# Mutating an antibody Fv against a Bacillales glutaredoxin

An arginine on a helix of the target lay where the two chains of the antibody met, within reach of both. The target was a glutaredoxin family protein from Bacillales, and the binder was an antibody Fv. All structures and effects on binding described here came from computational prediction, not from experiment.

Target sequence: MKLYTQNVCPKCMLAKMWIQQSGKEVEYINLDEHEELREVLRSKGLSSLPVLEVDGEFITDQNEIQQVFLG

Starting design: VH: EVQLVESGGGLVQPGGSLRLSCAASGFSVSDVPIHWVRQAPGKGLEWVGALYVTGRIDYNSNLKSRFTISRDTSKNTVYLQMNSLRAEDTAVYYCARPNVDTLGYGLGYWGQGTLVTVSS VL: DIQMTQSPSSLSASVGDRVTITCRASESIRFELSWYQQKPGKAPKLLIYNADNLQSGVPSRFSGSGSGTDFTLTISSLQPEDFATYYCKQDVRSPFTFGQGTKVEIK

Predicted structure:
Amino acid sequence: MKLYTQNVCPKCMLAKMWIQQSGKEVEYINLDEHEELREVLRSKGLSSLPVLEVDGEFITDQNEIQQVFLG
Amino acid sequence: EVQLVESGGGLVQPGGSLRLSCAASGFSVSDVPIHWVRQAPGKGLEWVGALYVTGRIDYNSNLKSRFTISRDTSKNTVYLQMNSLRAEDTAVYYCARPNVDTLGYGLGYWGQGTLVTVSS
Amino acid sequence: DIQMTQSPSSLSASVGDRVTITCRASESIRFELSWYQQKPGKAPKLLIYNADNLQSGVPSRFSGSGSGTDFTLTISSLQPEDFATYYCKQDVRSPFTFGQGTKVEIK
């Protein structure tokens, strides 16, 4: 699983807390350091952070992200 | 408590140089892109350029040869160095940064601007 | 470069009127458009981002719509504090570009 974040992102911090509580392994991708990936995500119609990628699917709804990790 | 404060504006002769400062508080200038936007008196907004987190800089192509953006992380400040100034560079200069929790480039935080007047 | 054209350039309206401002891009910008309000002597203020997302602290009488090349800012019931100049901006790629502005004046 991949979580796309940026440096200043309160909702990203919440998602990181859920991941820590779950103990699941997640690759973090900081888009402030990868602007080319930011453009790729935007071109897919994604507009908010964080973005969770699971098996090629992109999840942006905060309740869905929480449910992936906590239940 | 996010604040951006521009300074360094003033009266300068054509062909002169001026360095503007954008002092940030409530966040680090190394953590977000910082944009410069200008507005000539009675005119619309014109994007000048942006300094990204990686140090990459994009400029408006018309200004690229005369303007340079840089930062000093120890002072939490971004600079706009303007050289070979012309009358058409007379404007209020703003610095701005993107919103939180967004992939986009919507500029949610602005300073109050600093006036540059280029006149003989 | 992507050109942004606003219409009208200016309008006169009364308090309580519904105001509609349009913005047209020279090529598709998908949903990547922001709207700004600017009052004389003040910095621009972000109203709408990603075409239709209301910025925090902006009154709900402001709304945005559109995608592709045609976008609209609507003020459902104009208030005295809404007399200002409004700008759209494309957020797709550098050089980022603004529309020329729409001045909303009291009738």

Residues are numbered sequentially along each chain, not by an antibody numbering scheme. That arginine, target Arg42, formed a salt bridge with light-chain Glu32 and touched heavy-chain Leu103 and Tyr105. The heavy chain's third binding loop, CDR-H3, spanned the site from target Pro10 and Lys11 to Ser47 and Leu49. CDR-H1 met target Asn7 and Val8, while CDR-H2 faced the acidic Asp32, Glu33 and Glu35. Each variant was built on the running best, initially the starting design, and compared with it.

## Lysine in place of heavy-chain Pro33

Carrying lysine in place of heavy-chain Pro33, the Fv was predicted to be a far weaker binder than the starting design. The proline, in CDR-H1, had made no steady contact with the target, and the variant could not be placed with confidence. Lysine might seem suited to the acidic patch nearby, but proline also restrains a loop's backbone, and that restraint may have mattered. The mutation was discarded.

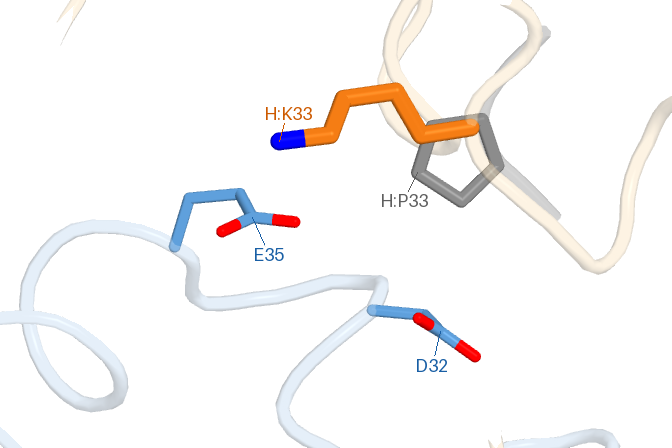
Lysine (orange) in place of heavy-chain Pro33 (gray), laid onto the earlier design's pose, with target Asp32 and Glu35 (blue). Only one of the repeated predictions is pictured each time, with dashes for its possible hydrogen bonds; the text counts only contacts that most of the models share.

## Threonine, tyrosine and leucine in place of heavy-chain Ser30, Asp31 and Val32

With threonine in place of heavy-chain Ser30, tyrosine in place of Asp31 and leucine in place of Val32, predicted recognition of the target was much poorer. Ser30 had grazed target Asn7, Asp31 had hydrogen-bonded to it, and Val32 had rested against target Val8. No reliable pose emerged for the variant. Larger side chains may have crowded this edge of the site, but no single mutation could be blamed, and none was kept.

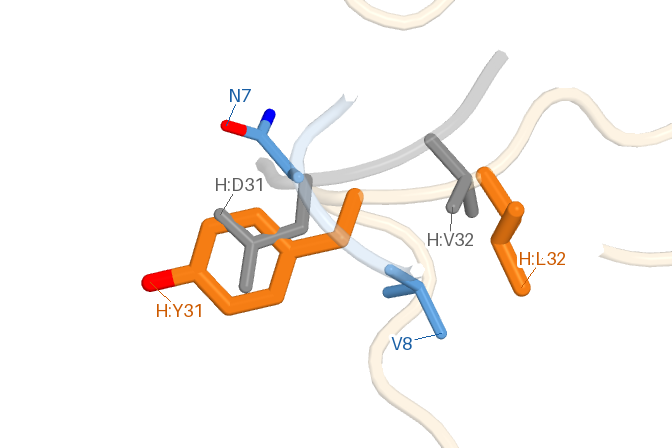
Tyrosine and leucine in place of heavy-chain Asp31 and Val32, with target Asn7 and Val8.

## Leucine in place of light-chain Val92

The form with leucine in place of light-chain Val92 performed better against the target in the model than the running best. The valine, in CDR-L3, had only brushed target Glu39 and Arg42, whereas the leucine made a backbone hydrogen bond to Arg42. A leucine side chain cannot form hydrogen bonds, so it probably helped by settling the loop into a better position. This variant became the running best.

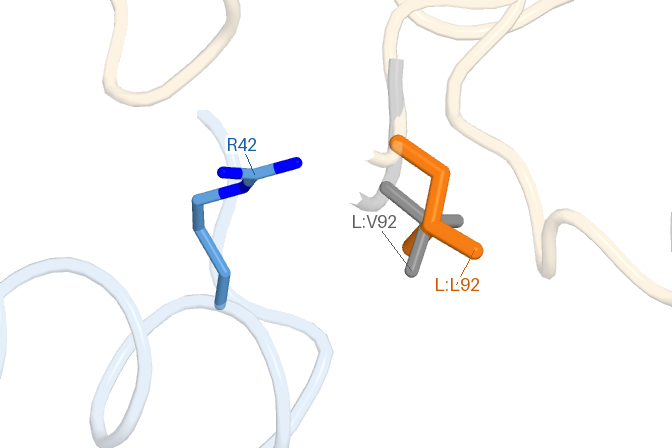
Leucine in place of light-chain Val92, with target Arg42.

## Lysine in place of heavy-chain Pro33, alongside light-chain Leu92

Engineered into the new running best, lysine in place of heavy-chain Pro33 greatly loosened predicted binding. As before, a residue with no steady target contact was replaced, and the model could no longer position the Fv reliably. The light-chain leucine had not made this mutation tolerable, and the proline stayed.

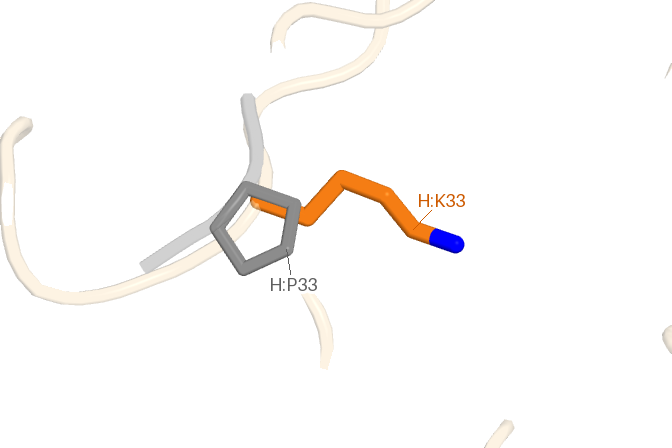
Lysine in place of heavy-chain Pro33, laid onto the earlier design's pose, with no target residue close enough to be drawn.

## Alanine in place of heavy-chain Val100

With alanine in place of heavy-chain Val100, the binder showed a loss in computed affinity. The valine, in CDR-H3, had packed against target Pro10, while the alanine touched Val8 instead. Heavy-chain Asp31 also lost its backbone hydrogen bond to target Asn7. The smaller side chain may have let this part of the interface shift unfavorably, and it was not adopted.

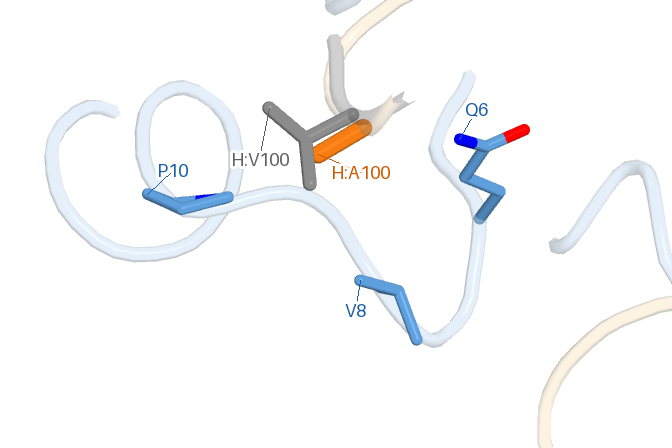
Alanine in place of heavy-chain Val100, with target Gln6, Val8 and Pro10.

## Leucine in place of heavy-chain Asn99

Carrying leucine in place of heavy-chain Asn99, the Fv was predicted to bind more strongly than the running best. Both residues made only glancing contact with target Gln6, and light-chain Asn50 lost its packing against target Ser47, so the contacts did not explain the gain. A nonpolar side chain may have supported the shape of CDR-H3. Leu99 was carried forward with light-chain Leu92.

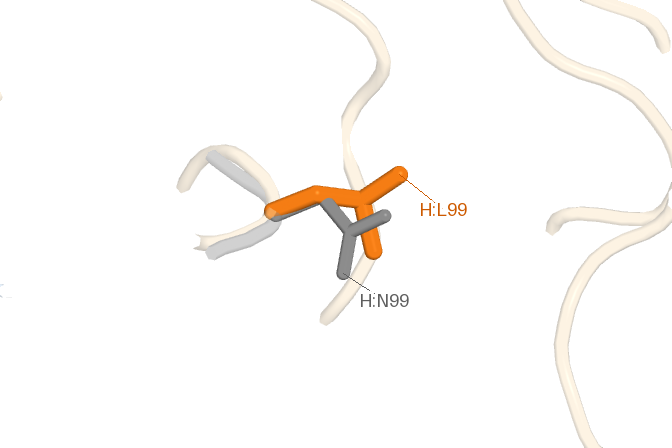
Leucine in place of heavy-chain Asn99, with no target residue close enough to be drawn.

## Glutamate in place of light-chain Arg30

In the variant with glutamate in place of light-chain Arg30, modelled recognition was far poorer. The arginine, in CDR-L1, had packed against target Ser43 and sat close to the like charge of Arg42. Reversing its charge might have created an attraction, but the glutamate scarcely reached either residue. Heavy-chain Thr102 also lost its hydrogen bond to the target Ser47 backbone, and heavy-chain Tyr105 its packing against target Arg38. The disturbance apparently spread into CDR-H3, and Arg30 was retained.

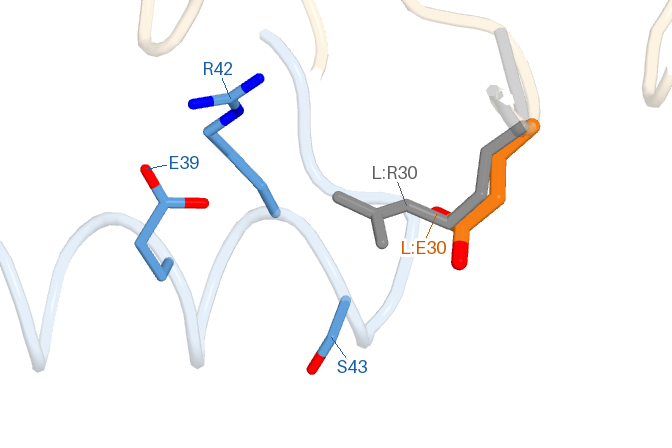
Glutamate in place of light-chain Arg30, with target Glu39, Arg42 and Ser43.

## Arginine and asparagine in place of heavy-chain Tyr52 and Thr102, threonine in place of light-chain Glu32

The form with arginine in place of heavy-chain Tyr52, asparagine in place of heavy-chain Thr102 and threonine in place of light-chain Glu32 was computed to perform far worse than the running best. Arg52 packed against target Glu35, which the tyrosine had only skimmed, but formed no salt bridge. Asn102 lost the threonine's hydrogen bonds to target Arg38 and the Ser47 backbone. Thr32 still touched target Arg42 but, being neutral, could not keep the salt bridge.

Elsewhere, hydrogen bonds were gained to target Arg42 and Ser43, while contacts with Asn7 and Arg38 were lost. The missing polar interactions plausibly outweighed the new ones, though the mutations could not be judged separately. All were dropped.

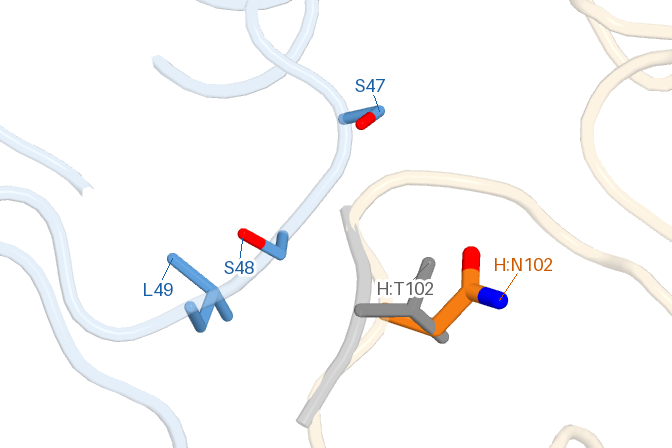
Asparagine in place of heavy-chain Thr102, with target Ser47, Ser48 and Leu49.

## Glutamine in place of light-chain Arg30

Introduced into the running best, glutamine in place of light-chain Arg30 sharply loosened predicted binding, and the complex had no dependable pose. Neither a neutral nor an acidic residue had therefore helped, although both removed the like charge beside target Arg42. The arginine's reach to target Ser43, or its attraction to Glu39, its salt-bridge partner in the starting design, may have been worth more than the repulsion cost. It stayed.

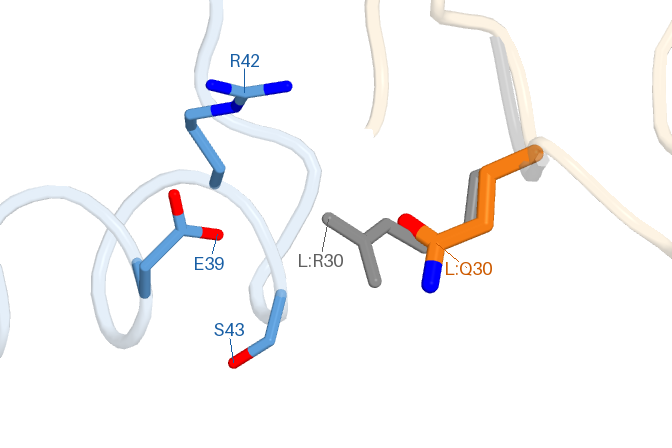
Glutamine in place of light-chain Arg30, with target Glu39, Arg42 and Ser43.

## Lysine in place of heavy-chain Tyr105

With lysine in place of heavy-chain Tyr105, the binder showed a loss in expected affinity. The tyrosine had packed against target Arg38 and Arg42. The lysine still touched Arg42 and gained a salt bridge with target Glu39, but it brought a positive charge close to that arginine. Among other shifts, heavy-chain Leu103 lost its backbone hydrogen bond to Arg38. An aromatic ring, which can lie against arginine without repulsion, seemed the better fit, and Tyr105 was kept.

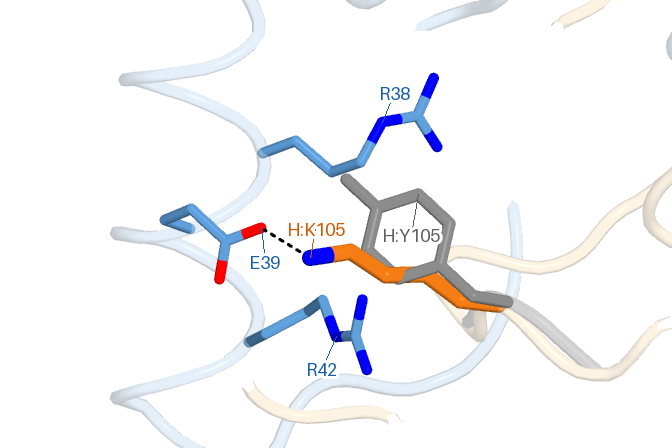
Lysine in place of heavy-chain Tyr105, with target Arg38, Glu39 and Arg42.

## Serine in place of heavy-chain Leu103

Carrying serine in place of heavy-chain Leu103, the Fv was predicted to be a much weaker binder. The leucine had nestled among target Leu41, Arg42, Leu46, Ser47 and Leu49, with its backbone hydrogen-bonded to Arg38 and Ser47. With serine, the model found no convincing arrangement. A small polar side chain presumably left this largely hydrophobic pocket unfilled, and the mutation was rejected.

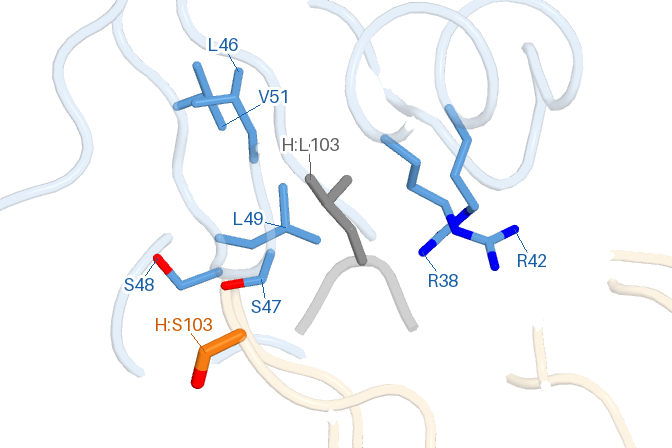
Serine in place of heavy-chain Leu103, laid onto the earlier design's pose, with target Arg38, Arg42, Leu46, Ser47 and Leu49.

## Alanine in place of heavy-chain Val100, alongside Leu99

In the variant with alanine in place of heavy-chain Val100, now next to Leu99, predicted recognition was better. The valine had touched target Val8 and Pro10, and the alanine kept only Val8, so no new contact accounted for the gain. This time, however, heavy-chain Asp31 lost no bond to target Asn7. Only Leu99 distinguished this variant from the earlier alanine variant, which suggested that the preferred size at position 100 depended on its neighbor. Ala100 joined the running best.

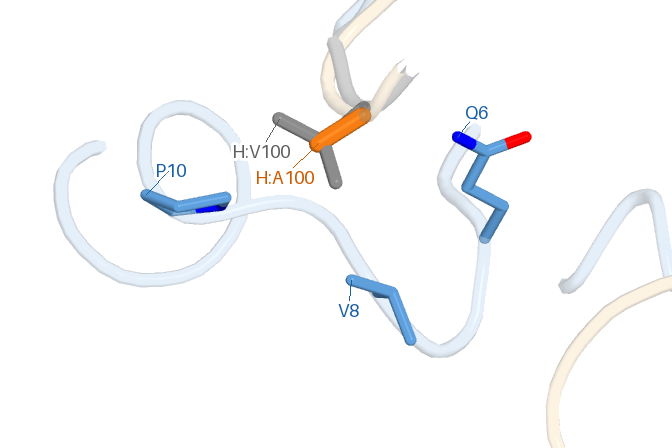
Alanine in place of heavy-chain Val100, with target Gln6, Val8 and Pro10.

## Proline and serine in place of heavy-chain Asp101 and Tyr105, methionine in place of light-chain Arg30

The form with proline in place of heavy-chain Asp101, serine in place of heavy-chain Tyr105 and methionine in place of light-chain Arg30 performed far worse in the model, which left its placement uncertain. Asp101 had packed against target Cys9 and Lys11, hydrogen-bonded to the Lys11 backbone, and paired backbone to backbone with Leu49. Proline has neither a carboxylate nor a backbone NH, and serine lacks the ring that had lain against target Arg38 and Arg42. Arg30 had also proved hard to replace. Any of the mutations could have contributed, and none was kept.

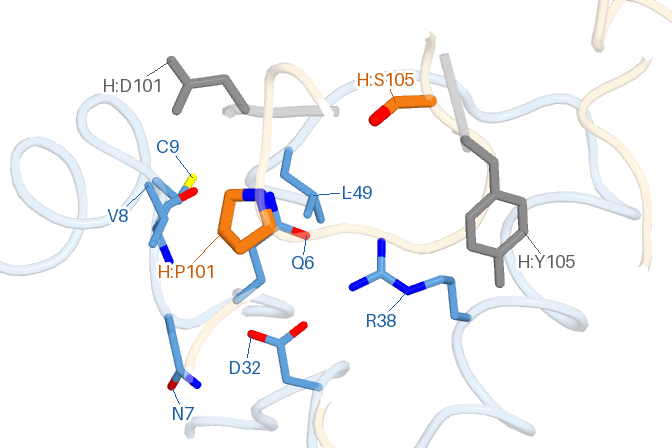
Proline and serine in place of heavy-chain Asp101 and Tyr105, laid onto the earlier design's pose, with target residues including Cys9, Arg38 and Leu49.

## Glutamate in place of heavy-chain Asp101

Built into the running best, glutamate in place of heavy-chain Asp101 loosened predicted binding. It preserved the aspartate's contacts and added packing against target Pro10, but neighboring heavy-chain Thr102 lost its hydrogen bond to the target Ser47 backbone. The extra methylene group may have nudged the loop out of position. Asp101 remained.

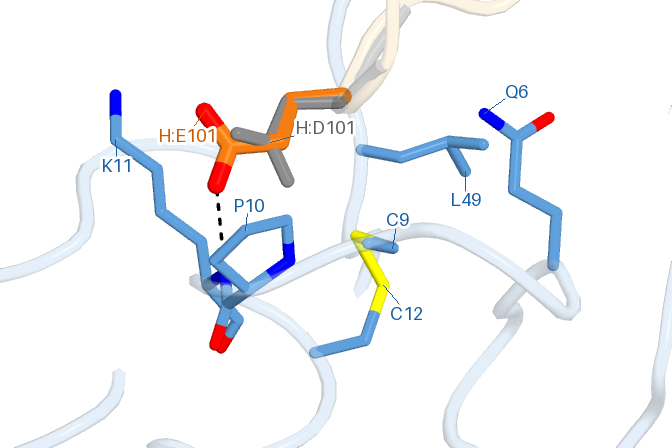
Glutamate in place of heavy-chain Asp101, with target Cys9, Pro10, Lys11 and Leu49.

## Lysines in place of heavy-chain Pro33 and Thr54, glutamine in place of Gly106

With lysine in place of heavy-chain Pro33, lysine in place of Thr54 and glutamine in place of Gly106, the binder showed a gain in predicted affinity. Unlike the proline, Lys33 reached the target, forming a salt bridge with Glu35, though near the like charge of Arg38. Lys54 packed against target Glu33, where the threonine had only grazed the acidic patch. Position 106 made no steady contact before or after.

Heavy-chain Thr102 and Leu103 gained backbone hydrogen bonds to target Gln6 and Arg42 respectively, while some contacts with Asn7 and Arg38 were lost. Positive charge facing the acidic patch was a plausible benefit, but no mutation could be credited individually. Lys33 had twice been unfavorable alone, so it may have needed its companions or the intervening CDR-H3 changes. All three mutations were carried forward.

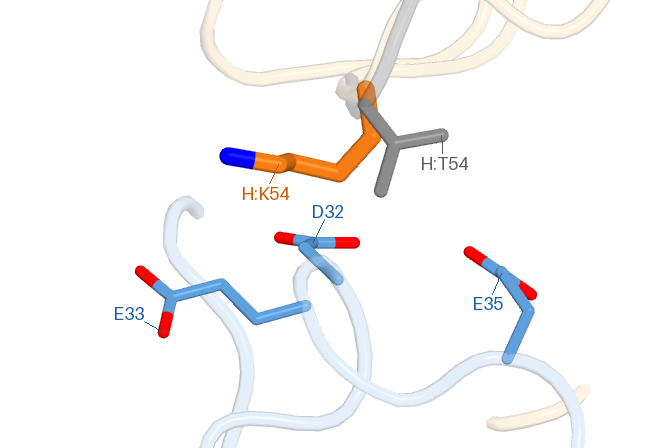
Lysine in place of heavy-chain Thr54, with target Asp32, Glu33 and Glu35.

## Asparagine in place of heavy-chain Leu103

Carrying asparagine in place of heavy-chain Leu103, the Fv was predicted to bind far more weakly than the running best. The asparagine kept the leucine's backbone bonds and added hydrogen bonds to target Arg38 and the Leu46 backbone, but it no longer packed against Leu41 or Leu46. Heavy-chain Thr102 also lost its bonds to target Arg38 and Ser47. Together with the serine variant, this suggested that polar side chains could not replace hydrophobic filling of the pocket. Leu103 was retained.

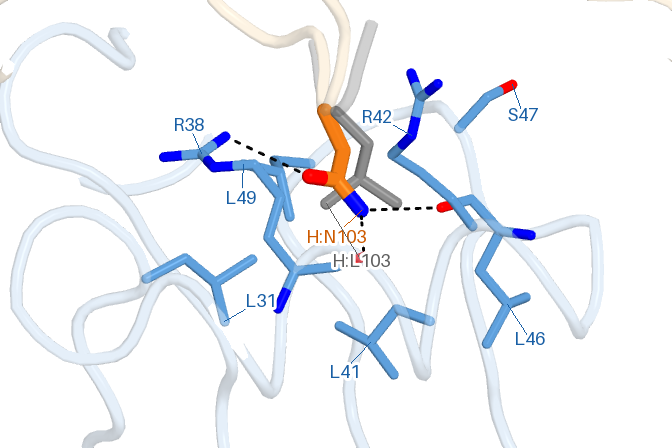
Asparagine in place of heavy-chain Leu103, with target Arg38, Leu41, Arg42, Leu46, Ser47 and Leu49.

## The final design and what the target favored

The best design overall combined light-chain Leu92 with heavy-chain Lys33, Lys54, Leu99, Ala100 and Gln106. It was predicted to bind far better than the starting design, and its interface was modelled with confidence.

Final design: VH: EVQLVESGGGLVQPGGSLRLSCAASGFSVSDVKIHWVRQAPGKGLEWVGALYVKGRIDYNSNLKSRFTISRDTSKNTVYLQMNSLRAEDTAVYYCARPLADTLGYQLGYWGQGTLVTVSS VL: DIQMTQSPSSLSASVGDRVTITCRASESIRFELSWYQQKPGKAPKLLIYNADNLQSGVPSRFSGSGSGTDFTLTISSLQPEDFATYYCKQDLRSPFTFGQGTKVEIK

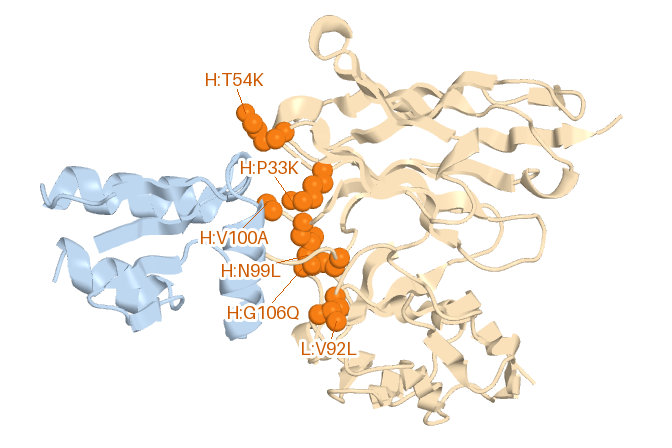
The whole final complex, with the target in pale blue, the binder in pale orange and the side chains that differ from the start as orange spheres.

The predictions favored an interface centered on CDR-H3. It needed a hydrophobic side chain, leucine, at heavy-chain 103, among target Leu41, Leu46 and Leu49. It preferred the short aspartate at heavy-chain 101, against target Lys11, and the best design kept Thr102 bonded to the target Ser47 backbone. Around target Arg42, the favored arrangement had an aromatic ring at heavy-chain 105, an acid at light-chain 32, leucine at light-chain 92 and, despite its charge, arginine at light-chain 30.

At the edges, heavy-chain Asp31 and Val32 held target Asn7 and Val8, and the other preferences depended on context. Alanine at heavy-chain 100 was favored only beside Leu99, and lysines facing target Glu33 and Glu35 only as part of a combination. The predictions argued against polar residues at heavy-chain 103, a longer acid at 101, lysine at 105, enlarging heavy-chain 30 to 32 together, and replacing light-chain Arg30 merely to relieve a like charge. A new hydrogen bond or salt bridge was generally not worth disturbing the hold of CDR-H3 on the target.